Stepwise mutation of a nanobody against a Pseudomonas PAAR motif protein

The target was a PAAR motif family protein from Pseudomonas.

Target sequence: MTRNDQPAKPEAIYRLATQGSRTRKGGVIRQASAPLTIMLDDGQIVRVAQTGDDAEYPDGSRAHIISGAGTQGQLQEQAVALVGSALSNGDEIIDTPQNTALISKRQGVPMADDFLTSVG

Starting nanobody, numbered sequentially: QVQLQESGGGLVQAGGSLRLSCAASERTSSIFYMGWFRQGPGKEREFAAAIITRIDITYYADSVKGRFTISRDNDKNTVYLQMNSLKPDDTAVYYCAASKNTGDVQLNNEKEYDYWGQGTQVTVSS

All structures and effects on binding were computed, and none was tested experimentally.

The first step changed nanobody asparagine 101 to arginine, glycine 103 to tyrosine and glutamate 112 to serine. Only Gly103 had reached the target, grazing its Pro35. Predicted affinity decreased, and the starting design remained the reference, the best so far. Tyr103 added no packing, and neighboring Asp104 stopped packing against target Pro35, suggesting a disturbed CDR3 loop.

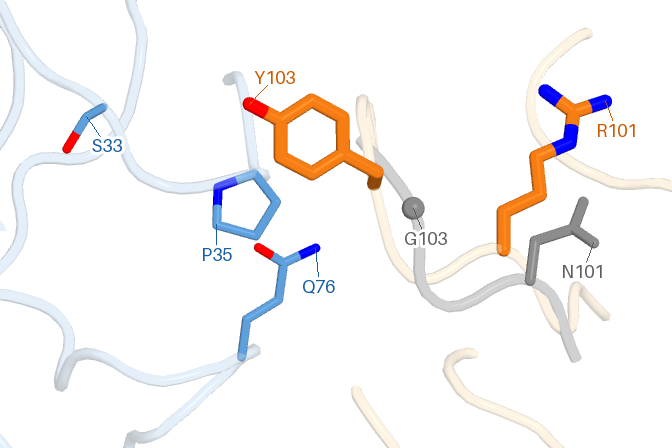
Glycine 103 to tyrosine and asparagine 101 to arginine (old side chains gray, new orange), with target Ser33, Pro35 and Gln76 (blue). In every panel, a dashed line is a polar contact in that particular model; the description keeps to bonds found in a majority of the models.

Step 2 combined threonine 28 to isoleucine, threonine 58 to isoleucine and valine 105 to isoleucine. Thr28 had no lasting contact, whereas Thr58 hydrogen-bonded to target Leu102, and Val105 to target Pro35 and Thr37. Predicted affinity increased, making this the reference. Ile58 and Ile105 kept the backbone pairing and packed against target Leu102 and Leu36, respectively, probably burying more nonpolar surface.

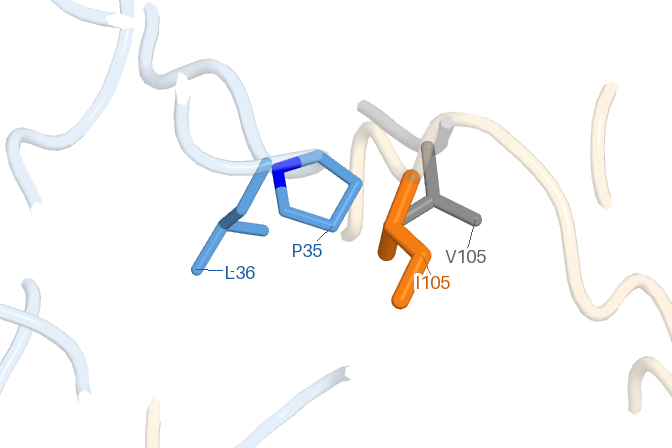
Valine 105 to isoleucine, with target Pro35 and Leu36.

Next came aspartate 56 to alanine, tyrosine 59 to threonine and aspartate 104 to tyrosine. The aspartates had formed salt bridges with target Arg106 and Arg47, respectively, while Tyr59 contacted target Ile38, Met39, Thr100 and Ala101. Predicted affinity decreased sharply. Both bridges disappeared and Thr59 retained only target Thr100, losses apparently not offset by Tyr104 lying against target Pro35 and Arg47.

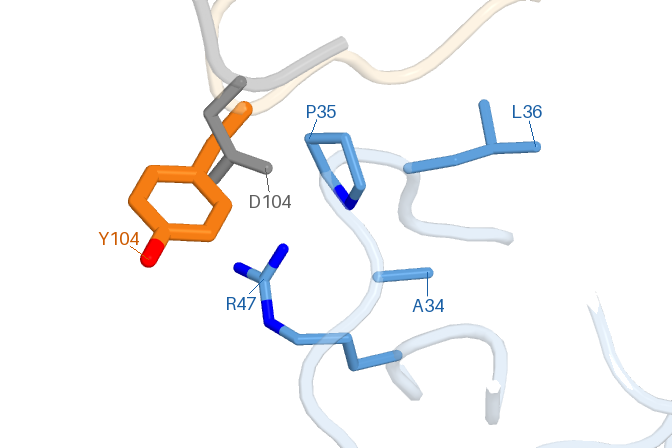
Aspartate 104 to tyrosine, with target Pro35 and Arg47.

Step 4 changed aspartate 56 to serine and isoleucine 57 to serine, replacing the partner of target Arg106 and a residue resting on target Val80 and Ile103. A large decrease in predicted affinity followed. Neither serine made firm contact, consistent with losing both charge pairing and hydrophobic burial.

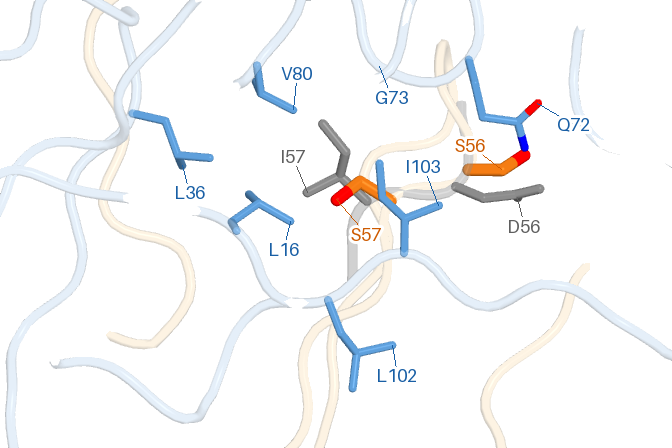
Aspartate 56 and isoleucine 57 to serine, with target Leu16, Val80 and Ile103.

Step 5 introduced isoleucine 52 to tryptophan, tyrosine 59 to methionine and isoleucine 105 to leucine. The original residues had grazed target Leu75, spanned target Ile38 and Ala101, and covered target Leu36, respectively. Predicted affinity decreased. Trp52 packed against target Leu75, but Met59 lost target Ala101 and the hydrogen bond to target Met39, and Leu105 lost target Leu36, which may have outweighed that gain.

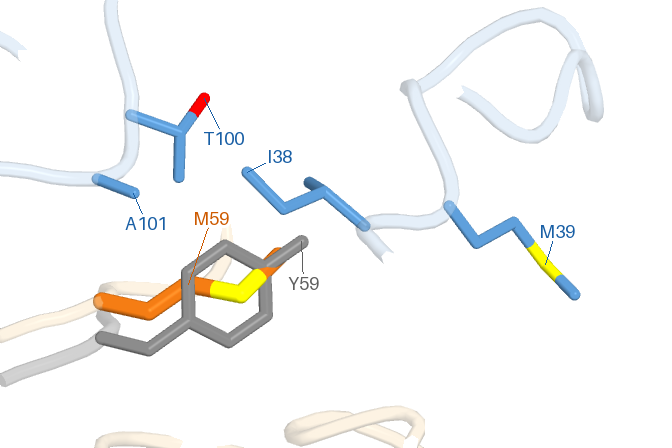
Tyrosine 59 to methionine, with target Ile38 and Thr100.

In step 6, aspartate 56 to tyrosine and aspartate 104 to threonine replaced both arginine partners, while isoleucine 57 to valine shortened the residue on target Val80 and Ile103. The result was a steep decrease in predicted affinity. Tyr56 hydrogen-bonded to target Arg106, Thr104 made only glancing contacts, and Val57 exchanged target Val80 for Leu16. Lost charge pairing and altered packing could both have contributed.

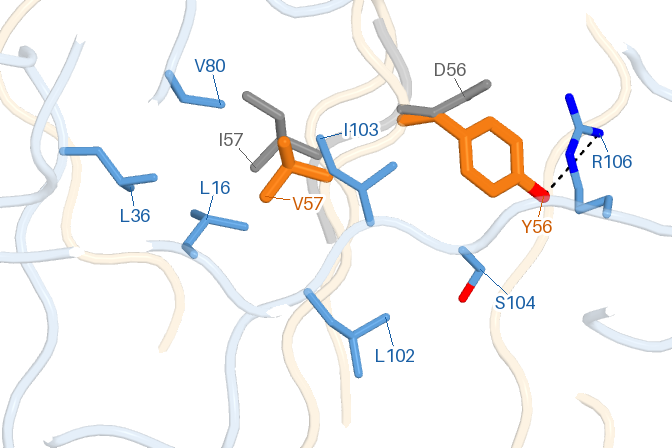
Isoleucine 57 to valine and aspartate 56 to tyrosine, with target Leu16, Ile103 and Arg106.

Step 7 paired isoleucine 57 to threonine with tyrosine 59 to asparagine, at positions covering target Val80, Ile103, Ile38 and Ala101. Predicted affinity decreased. Thr57 packed only against target Leu16, and Asn59 hydrogen-bonded to target Thr100. Small polar side chains seemed poorly matched to this largely hydrophobic surface.

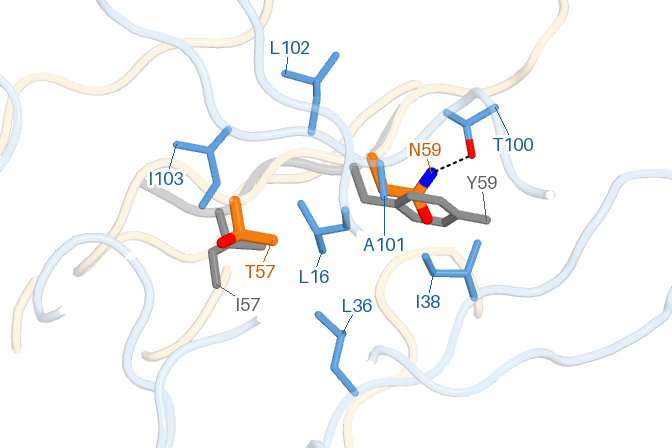
Isoleucine 57 to threonine and tyrosine 59 to asparagine, with target Leu16 and Thr100.

Aspartate 56 to glycine, glutamine 106 to leucine and asparagine 108 to proline followed. Asp56 had paired with target Arg106, Gln106 had skimmed target Thr37 and Ile45, and Asn108 had brushed target Met39. Together they decreased predicted affinity. Leu106 settled against target Thr37, but Pro108 made no stable contact and the salt bridge vanished, plausibly the greater cost.

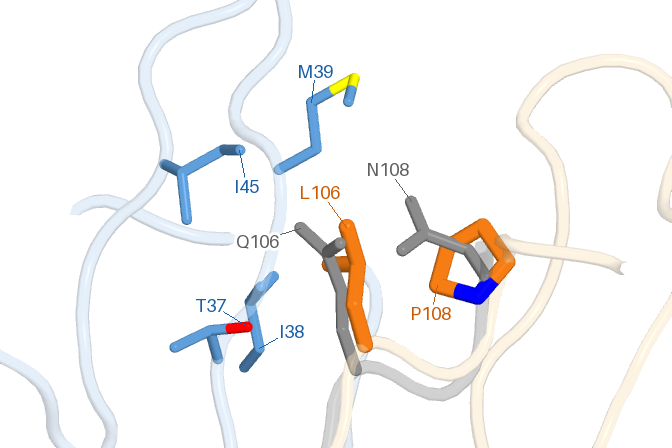
Glutamine 106 to leucine and asparagine 108 to proline, with target Thr37 and Met39.

Step 9 changed isoleucine 55 to valine and aspartate 114 to serine. Ile55 had rested on target Gln72 and Gly73, while Asp114 had no steady partner. Predicted affinity increased, and both mutations entered the reference. Val55 kept those contacts, Asp56 gained hydrogen bonds to target Gln72, and Ile52 packed against target Leu75. The smaller valine may have let CDR2 sit closer, although its effect was not separated from that of Ser114.

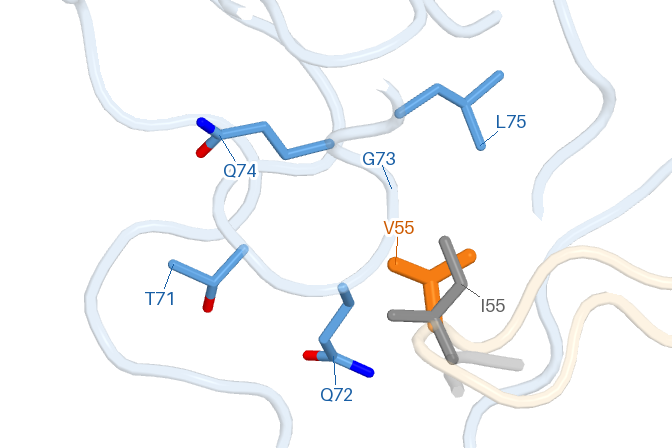
Isoleucine 55 to valine, with target Gln72 and Gly73.

Step 10 comprised isoleucine 52 to valine, tyrosine 59 to leucine and aspartate 104 to tyrosine, whose former partners included target Leu75, Ile38 and Arg47, respectively. Predicted affinity was essentially unchanged, and the reference stood. Val52 only grazed target Leu75, Leu59 packed against target Thr100 and Ala101, and Tyr104 against target Pro35 and Arg47. The Asp104 salt bridge thus appeared replaceable, pointing to Ala56 or Thr59 as the likelier cause of the loss in step 3.

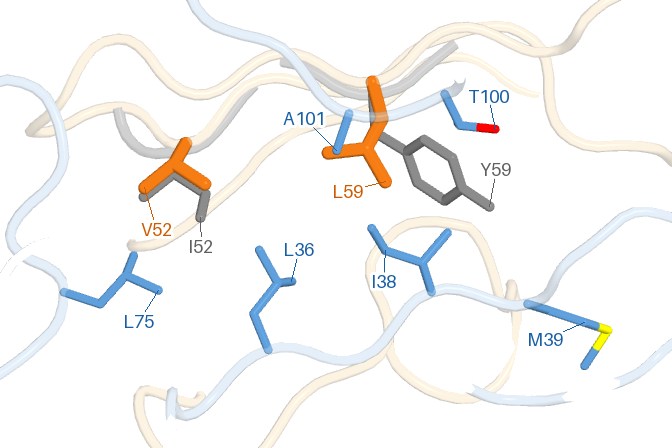
Tyrosine 59 to leucine and isoleucine 52 to valine, with target Leu75, Thr100 and Ala101.

Step 11 introduced asparagine 101 to arginine, threonine 102 to serine and glycine 103 to arginine. Asn101 had lacked a partner, while Thr102 and Gly103 brushed target Gln76 and Pro35. This variant increased predicted affinity and became the reference. Contacts at the mutated positions were unchanged and did not explain the gain. Elsewhere, Phe32 reached target Leu75, and Tyr59 gained target Leu36 and moved its hydrogen bond from target Met39 to Thr37.

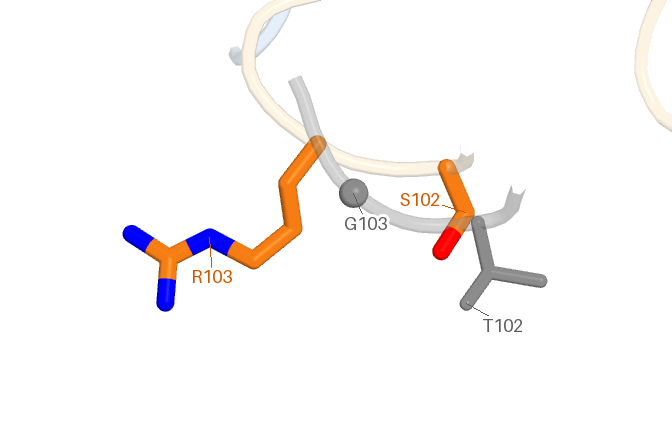
Glycine 103 to arginine and threonine 102 to serine, with no target residue near enough to draw.

In step 12, the reversion of isoleucine 58 to threonine accompanied asparagine 109 to aspartate. The outgoing residues had packed against target Leu102 and Met39, respectively. Predicted affinity decreased. Both packing contacts were lost although Thr58 kept the backbone pairing, which, like step 2, suggested a preference for a nonpolar side chain at position 58.

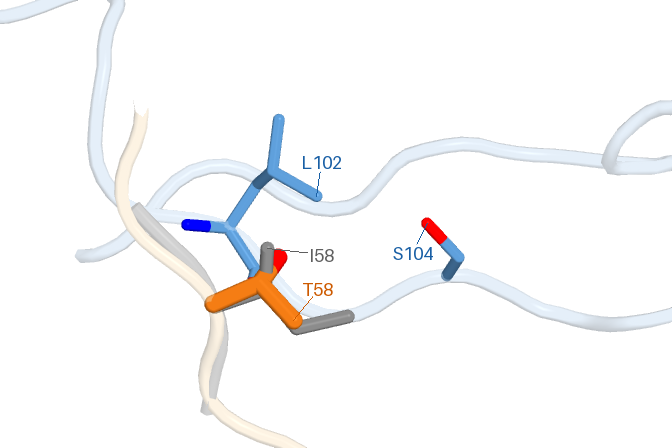
Isoleucine 58 to threonine, with target Leu102 and Ser104.

Next were isoleucine 52 to serine and isoleucine 105 to proline. Ile52 had leaned on target Leu75, and Ile105 had covered target Leu36 while hydrogen-bonding to target Pro35 and Thr37. A decrease in predicted affinity resulted. Ser52 lost contact, and Pro105 kept the packing but not the hydrogen bonds, probably because proline lacks an amide hydrogen and constrains the backbone.

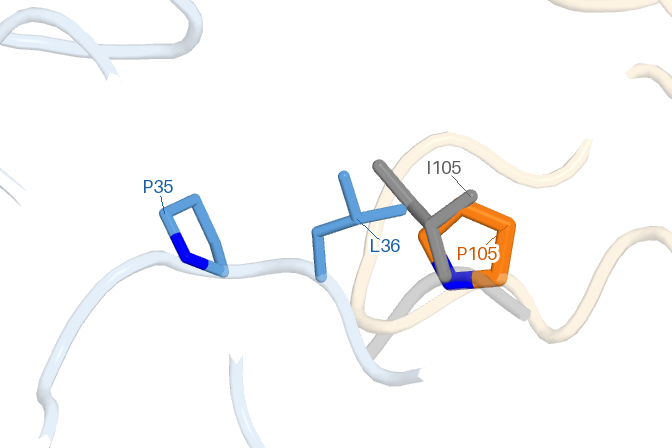
Isoleucine 105 to proline, with target Pro35 and Leu36.

Step 14 combined tyrosine 33 to alanine, isoleucine 52 to valine and asparagine 108 to proline. Tyr33 had no persistent contact, Ile52 touched target Leu75, and Asn108 by now packed against and hydrogen-bonded to target Met39. Predicted affinity decreased greatly. Val52 loosened its contact, Pro108 lost target Met39, and Ile105 lost interactions with target Pro35 and Leu36. Since step 10 had tolerated Val52, a distorted CDR3 or lost internal support from Tyr33 seemed likelier causes.

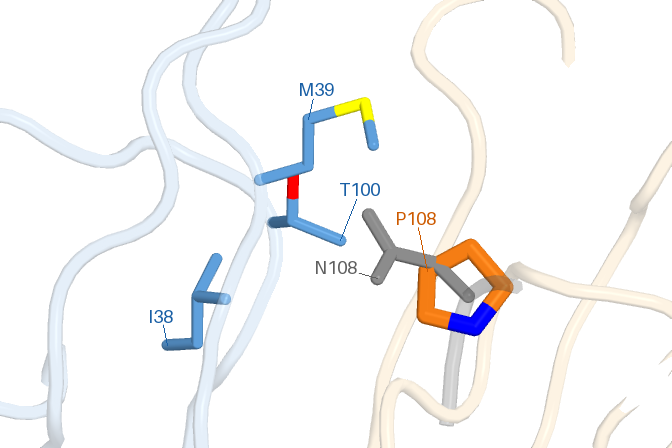
Asparagine 108 to proline, with target Met39 and Thr100.

Step 15 changed isoleucine 57 to phenylalanine, tyrosine 59 to glutamate and isoleucine 105 to alanine, three residues whose contacts had converged on target Leu36. Predicted affinity decreased substantially. Phe57 kept its predecessor's partners and added target Leu16, but Glu59 lost target Leu36 and Ile38, and Ala105 kept only backbone bonds. Reduced packing and a charge beside nonpolar residues were plausible causes, though crowding by Phe57 remained possible.

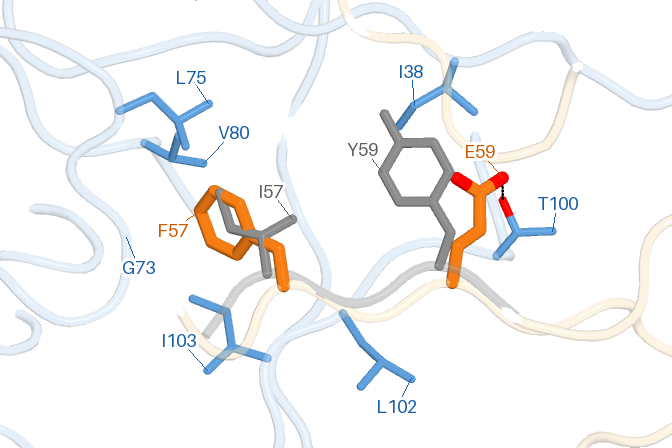
Isoleucine 57 to phenylalanine and tyrosine 59 to glutamate, with target Ile38, Val80 and Thr100.

Aspartate 56 to tyrosine, serine 102 to glycine and leucine 107 to phenylalanine came next. Asp56 had hydrogen-bonded to target Gln72, Ser102 had skimmed target Gln76, and Leu107 had grazed target Leu36 and Thr37. There was a large decrease in predicted affinity. Tyr56 lay against target Arg106, and Phe107 against target Leu36, which Ile57 and Tyr59 no longer covered. Losing the bonds to target Gln72 may have unseated CDR2.

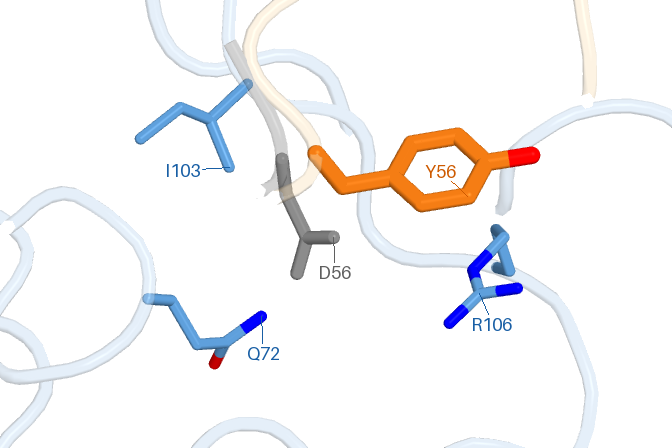
Aspartate 56 to tyrosine, with target Gln72 and Arg106.

Step 17 paired valine 55 to isoleucine with isoleucine 105 to phenylalanine. Val55 had rested on target Gln72 and Gly73, and Ile105 on target Leu36. Predicted affinity held about level, so neither mutation was kept. Ile55 added target Gln74 and Leu75, while Phe105 shifted onto target Leu75 and preserved the backbone pairing. Both may have been tolerated, or their effects may have canceled.

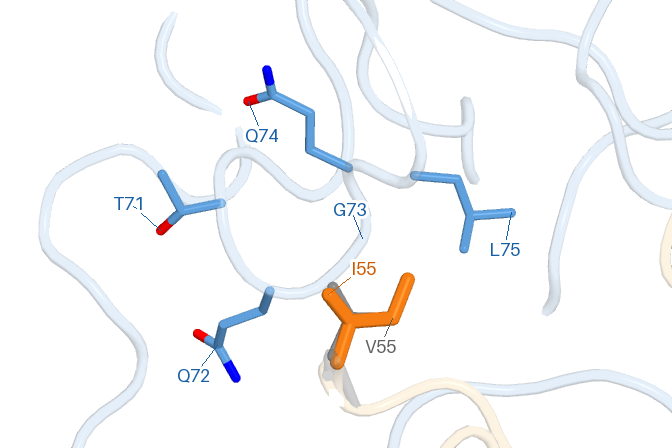
Valine 55 to isoleucine, with target Gln72, Gly73 and Leu75.

The best design carried the mutations of steps 2, 9 and 11, and its predicted affinity far exceeded that of the starting nanobody.

Final sequence: QVQLQESGGGLVQAGGSLRLSCAASERISSIFYMGWFRQGPGKEREFAAAIITRVDIIYYADSVKGRFTISRDNDKNTVYLQMNSLKPDDTAVYYCAASKRSRDIQLNNEKEYSYWGQGTQVTVSS

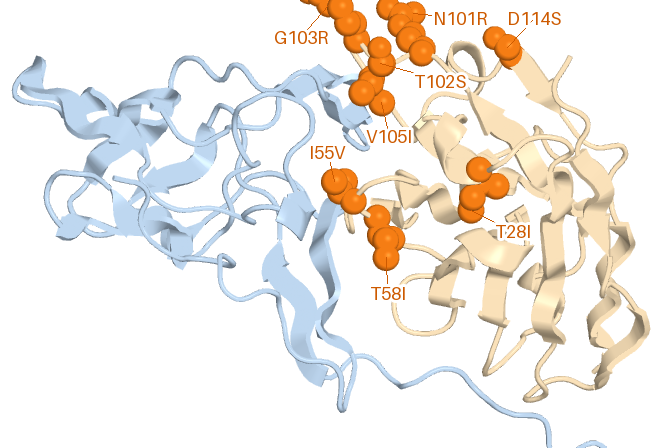
The final complex, with the target pale blue, the nanobody pale orange and the mutated side chains as orange spheres.

Overall, the predictions favored backbone pairing reinforced by hydrophobic packing. Nanobody residues 58 and 60 paired with target Leu102 and Thr100, and residue 105 with target Pro35 and Thr37. Isoleucines at 52, 57, 58 and 105, together with Phe32 and Tyr59, covered target Leu36, Ile38, Leu75, Val80, Leu102 and Ile103. Val55 and Asp56 suited the region around target Gln72, and Asn108 and Asn109 engaged target Met39. Leu59, Tyr104 and Phe105 appeared acceptable alternatives.

The predictions disfavored every variant that replaced Asp56 or Ile57, put a small polar or charged residue at 59, or placed proline at 105 or 108. Because mutations always came in groups, these preferences for individual positions remained inferences.